Q: An arginine sits on a strand of the target, a diguanylate cyclase domain-containing protein from Castellaniella sp., and a 63-residue minibinder lies beside it.

Target: MQGHVLLLDLDRFKPVNDTFGHAAGDEVLRTVAQRLLACVRDSDTVVRLGGDEFAIVAPSTVEASDADALVTRIQQALTRSIPWRDTPIRIAPSIGLMRFDRDDCAATALLRADADMYRAKAMSRKPRP

Starting binder: MSLDIADQILLELVKRGVKRLKISEETVREFEKLLREGDFRGFVVPAPEYGLVVRNKRRRKRQ

In silico complex, binder last:
């Protein structure tokens, strides 16, 4: 078996809690989980790791192009605003991606996915001039 | 049953989530049992409104 693992972090999630309170943050997390589930196949699993971090184990993504399409669907789904009372809340994911196959060690595959997510977060955190 | 690579990765992720949320490590053993039984449909990591581990369908059992 082969597929991809995705690690996701929500950019600027702390300001959501700070601005709108914990109930709003909870609704954002619940909505994100629901949208992620809508992006994946029956064989895929969505995991919340705590805070604003999520993971997807996606054996449905055999080829790199399948994984890229999944990433695109997730980005599009999470770019849609999240209704909170009278205020649309906007967030964006940082996504790390790593292929796995039957010969891989799970811990090593996750270390590589962590490194890819860290790279993606560093790029999104660059200050604007 | 032995765990395939996808379930091994999933188990490692659940261990990470349990540790980060500071909940009982017994939850990991319960989740591992469900994976090995091949009948897992969903798993909720304890958090009041949004802690969720979900598989839309169970994986195909041994044929």

How do they meet?

A: That arginine is target R48. The binder's first helix covers a largely hydrophobic patch including target V5, L49, F100 and L110, while a binder strand pairs with target V46. All structures here are models, so every effect on binding is a prediction.

Q: What happens when the binder takes D to T at position 4, L to I at 21 and V to L at 53?

A: The variant underperforms in silico. Originally D4 rests against target M1, L21 against target G50, and V53 grazes target V46 to R48. The variant has no reliable placement, and the mutations cannot be judged separately.

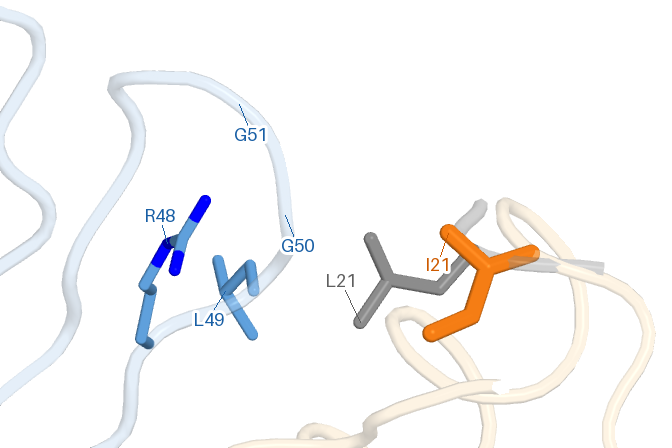
L to I at position 21 near target R48 to G51, with the old side chain gray, the new one orange and target residues blue. Here and below, any dashes link polar atoms that lie close in one sampled model; the description keeps to bonds found in a majority of the models.

Q: And R to E at position 55?

A: The modelled interaction gets much weaker. This strand arginine lies at the fringe of target D42, D44 and T45. Glutamate yields no dependable pose, perhaps because the aspartates repel it.

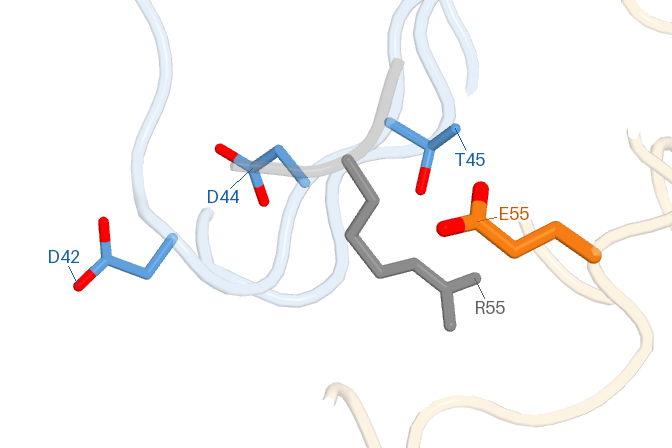
R to E at position 55, overlaid on the earlier pose, with target D42, D44 and T45.

Q: What about D to L at position 4, L to K at 21 and V to H at 53?

A: This combination underperforms in silico, and its docking is uncertain. Lysine puts a charge where leucine meets target G50, which may be costly, but the mutations beside target M1 and the target strand could matter too.

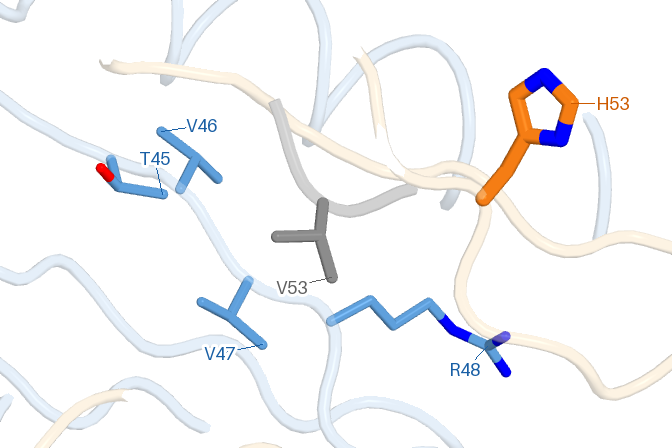
V to H at position 53, overlaid on the earlier pose, with target T45 to R48.

Q: How does L to F at position 10 fare?

A: The modelled interaction weakens. L10, on the first helix, nestles against target T45 and V57. Phenylalanine leaves the pose unsettled, suggesting that a rigid ring fits this spot poorly.

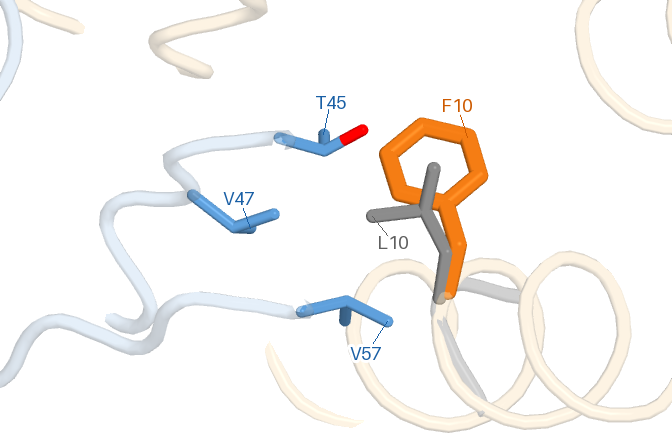
L to F at position 10, with target T45, V47 and V57.

Q: Take R to H at position 16, E to K at 49 and L to M at 52.

A: Together they underperform badly in silico, with no trustworthy pose. Histidine gives up the arginine that pairs with target D114, a plausible cost. However, lysine also replaces an acid near target D26, and methionine alters a light touch on target A33, V47 and R48, so the cause stays open.

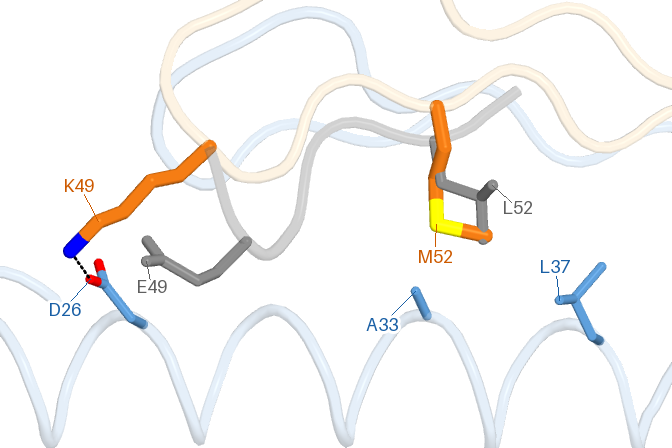
L to M at position 52 and E to K at 49, with target D26, A33 and L37.

Q: What does L to F at position 21 do alone?

A: It makes the modelled interaction weaker. Leucine lies against target G50, effectively against backbone. Phenylalanine gives no clear placement, so hydrophobicity alone seems insufficient and shape probably matters.

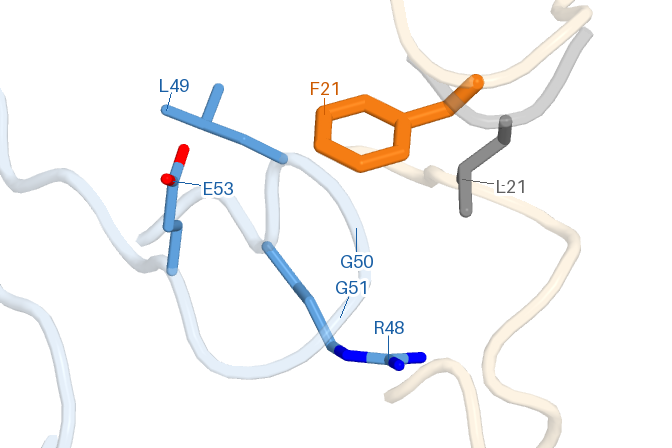
L to F at position 21, with target R48 to G51 and E53.

Q: And A to Y at position 47?

A: That underperforms in silico. The loop alanine only brushes target R48, whereas tyrosine leans against it. The added contact does not explain the decline.

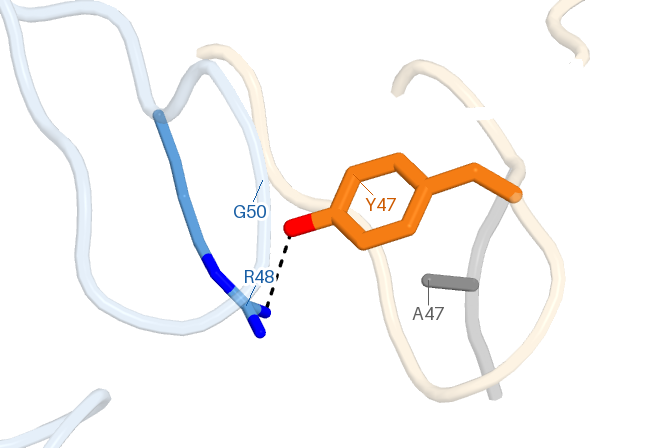
A to Y at position 47, with the old binder overlaid on the new pose, near target R48 and G50.

Q: What about E to N at position 49?

A: The modelled interaction is essentially unchanged. The loop glutamate sits near the like charge of target D26, and asparagine hydrogen-bonds to that aspartate instead. The chemistry looks friendlier, but the mutation is not kept.

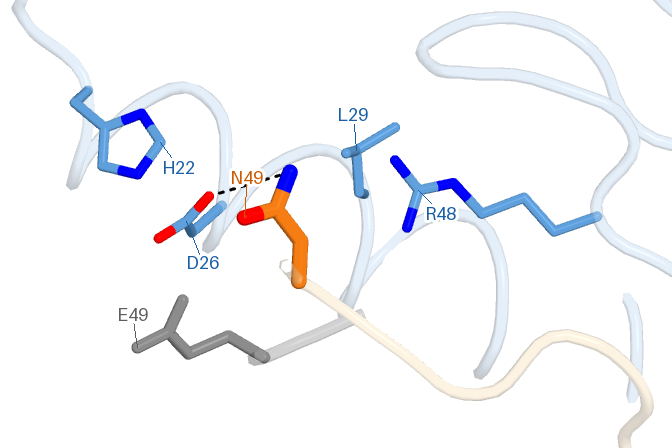
E to N at position 49, with target H22, D26, L29 and R48.

Q: How about I to L at position 23?

A: It outperforms the start in silico and becomes the working design. Neither side chain at this loop position keeps steady contact with the target, so any explanation, such as a better-settled binder fold, is conjecture.

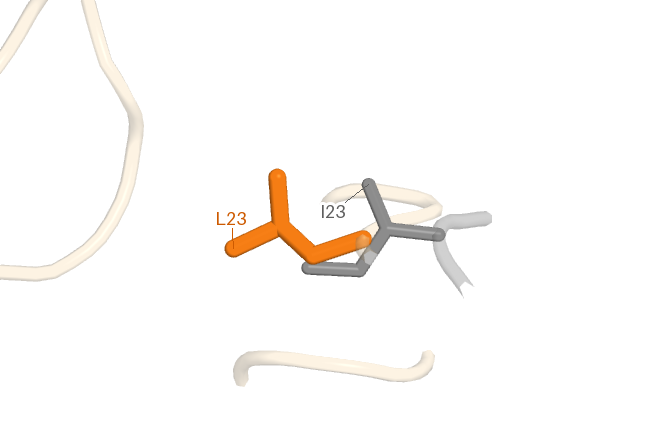
I to L at position 23, with no target residue close enough to show.

Q: What comes of G to A at position 17?

A: The modelled interaction holds level. Alanine turns a glancing approach from the helix to target L49 into proper contact, and binder Y50 gains contact with target R30. Although alanine generally suits helices, the working design keeps glycine.

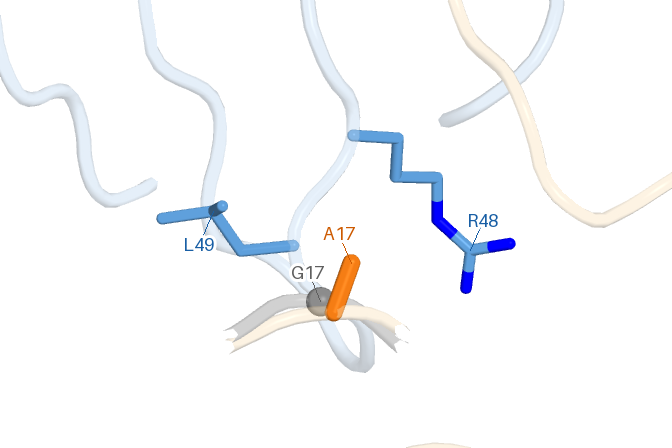
G to A at position 17, with target R48 and L49.

Q: And L to Y at position 10?

A: The modelled interaction becomes far weaker, and the pose is uncertain. As with phenylalanine, the ring may crowd the place leucine fills against target T45 and V57, and the hydroxyl may add the cost of burying a polar group.

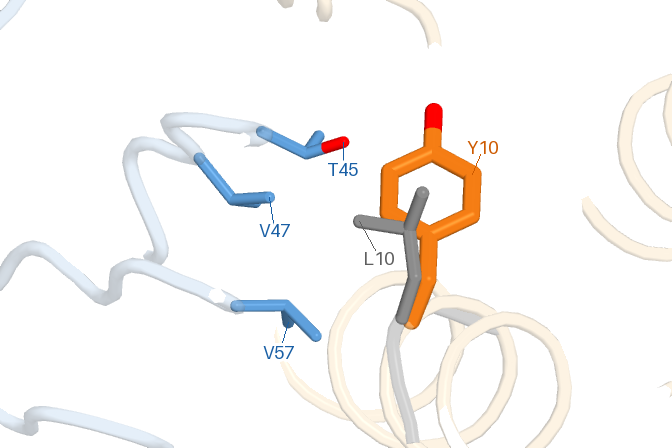
L to Y at position 10, with target T45, V47 and V57.

Q: What about R to G at position 55?

A: It performs about the same in silico and is not adopted. In the current working design, R55 forms a salt bridge with target D42, touches target L37 and hydrogen-bonds to its backbone. Glycine trades these for a backbone hydrogen bond with target V46. The positive charge thus seems dispensable, so glutamate's earlier effect may reflect added negative charge.

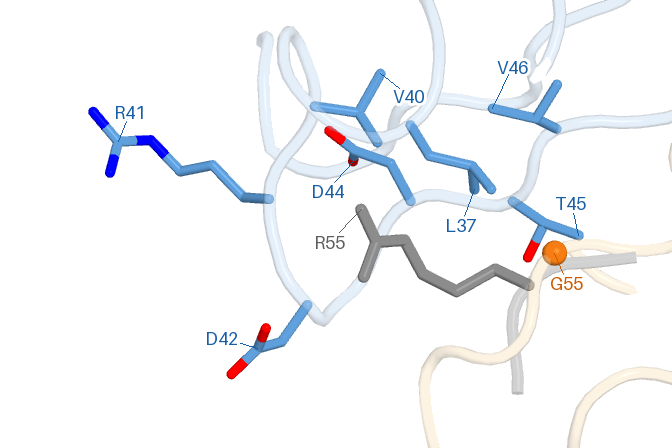
R to G at position 55, with target L37, V40 to D42 and D44 to V46.

Q: How does R to I at position 20 fare?

A: It underperforms by a wide margin in silico. R20 reaches from the helix to form a salt bridge with target E53. Isoleucine cannot do that, and no convincing pose emerges, suggesting that this pair helps position the helix.

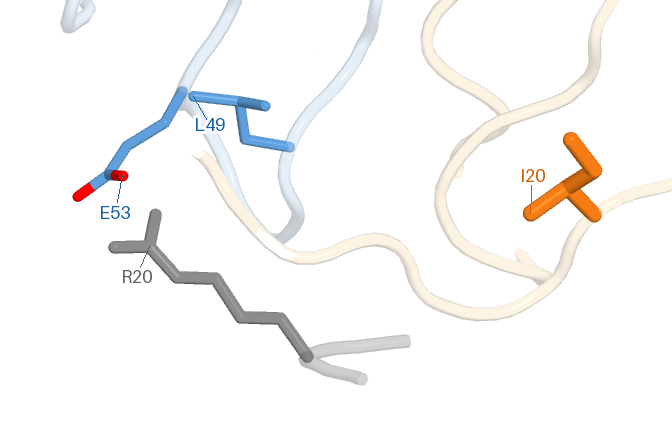
R to I at position 20, overlaid on the earlier pose, with target L49 and E53.

Q: Suppose the helix takes I to L at position 9, E to L at 12 and R to L at 16?

A: The modelled interaction gets weaker. Position 9 keeps target F100 and A106 but exchanges V5 and L110 for V57. Position 12 shifts from target L110 to A106 and A107, and position 16 swaps its salt bridge with target D114 for contact with target L49. The extra hydrophobic surface apparently fails to repay the losses, though no single mutation can be blamed.

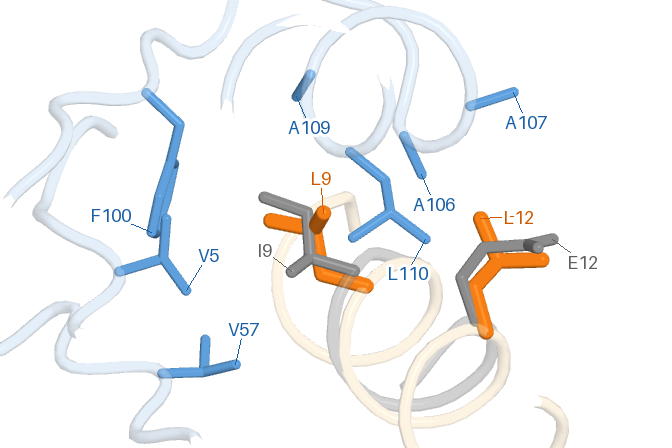
I to L at position 9 and E to L at 12, with target V5, V57, F100, A106, A107, A109 and L110.

Q: And Y to N at position 50?

A: The modelled interaction strengthens, and the mutation joins L23 in the working design. By this stage the loop tyrosine has no steady target contact, whereas asparagine touches target L29. Binder V53 and R55 also gain backbone hydrogen bonds with target R48 and V46, and binder V54 meets target V47. The smaller residue may let the strands pair more closely.

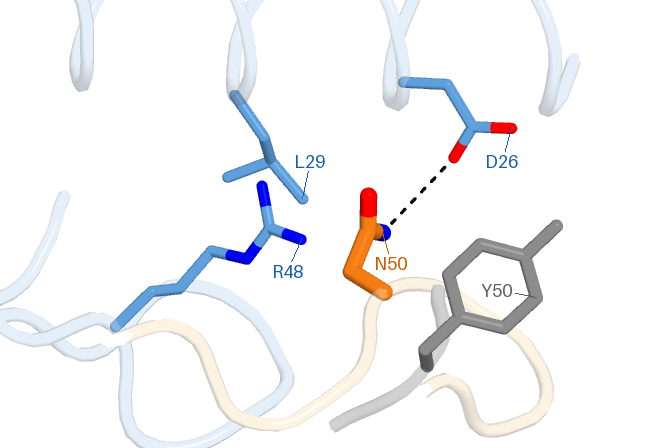
Y to N at position 50, with the old binder overlaid on the new pose, near target D26, L29 and R48.

Q: What about G to A at position 17, R to W at 55 and R to K at 58?

A: The variant outperforms the working design in silico, and all three are carried forward. Alanine again meets target L49. Where arginine rests on target L37, tryptophan spreads across target A33, L37 and V46 to R48, keeping the backbone bond to V46. Lysine retains the backbone bond to target D42 but leans on S43 instead. Binder I9 loses contact with target V57, and binder K57 stops resting against target V40. The broad ring is an appealing explanation, but this variant does not isolate it.

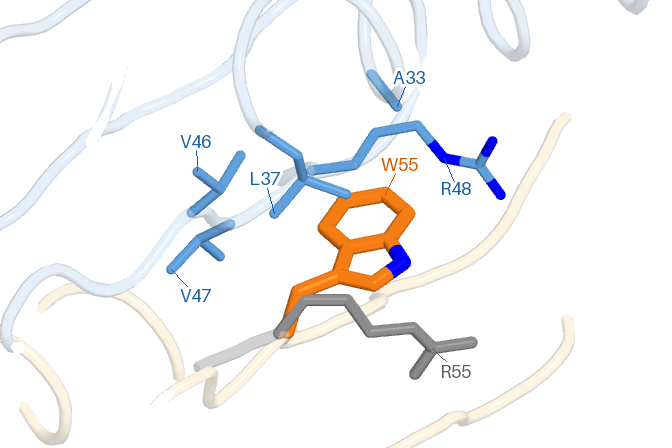
R to W at position 55, with target A33, L37 and V46 to R48.

Q: What does W to I at position 55 do?

A: The modelled interaction gets much weaker. Isoleucine reaches only target L37, and the backbone bond to target V46 disappears. Binder E12, N50 and G51 also lose their holds on target A106, L29 and R48 respectively. Tryptophan seems to brace this interface, although glycine's tolerance in an earlier design suggests that size is only part of the story.

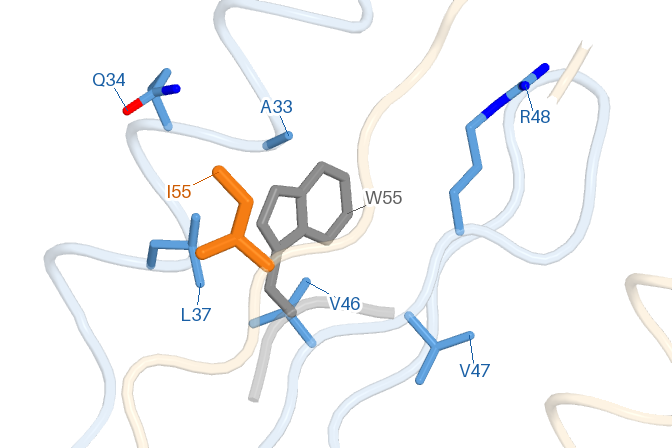
W to I at position 55, with target A33, Q34, L37 and V46 to R48.

Q: And D to W at position 4, L to T at 10 and V to Q at 53?

A: This set underperforms in silico. Position 4 still touches target M1, but threonine keeps only target T45, losing V57, and glutamine loses valine's contact and backbone bond with target R48. Binder I9 and L13 pick up target V57 and V47, while binder I5 and E12 shed contacts. Either poorer filling or looser strand pairing could be responsible.

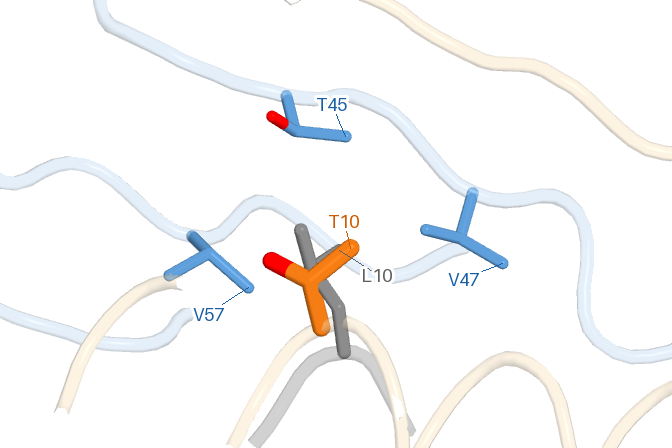
L to T at position 10, with target T45, V47 and V57.

Q: Which design comes out best overall?

A: The one carrying A17, L23, N50, W55 and K58. It far outperforms the start in silico, with a confidently predicted interface.

Its sequence: MSLDIADQILLELVKRAVKRLKLSEETVREFEKLLREGDFRGFVVPAPENGLVVWNKKRRKRQ

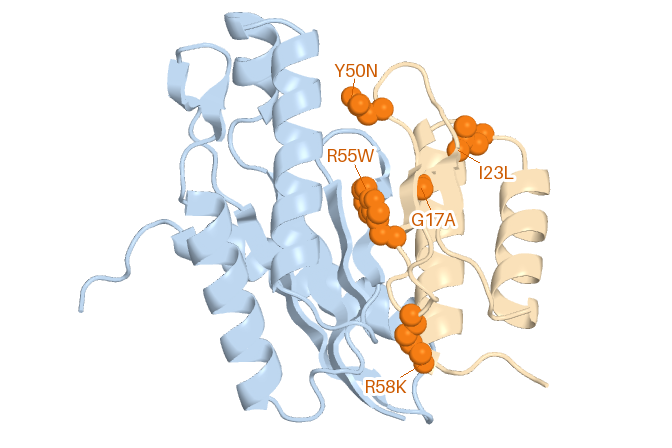
The final complex, with the target pale blue, the binder pale orange and side chains that differ from the start as orange spheres.

Q: So what does this target want from a binder?

A: The predictions favor a helix with aliphatic side chains: I5 and I9 around target F100, L10 against target T45 and V57, L13 against target L49 and L110, and L21 over target G50. They favor arginine at 20 for target E53 and, less certainly, at 16 for target D114. Alongside, they favor a strand paired with the backbone of target V46 and R48, with asparagine at 50 in the preceding loop and tryptophan at 55 covering target A33 and L37. They argue against aromatic rings at binder positions 10 and 21, tyrosine at 47, glutamate or isoleucine at 55, and trading the helix's salt bridges for hydrophobic contact.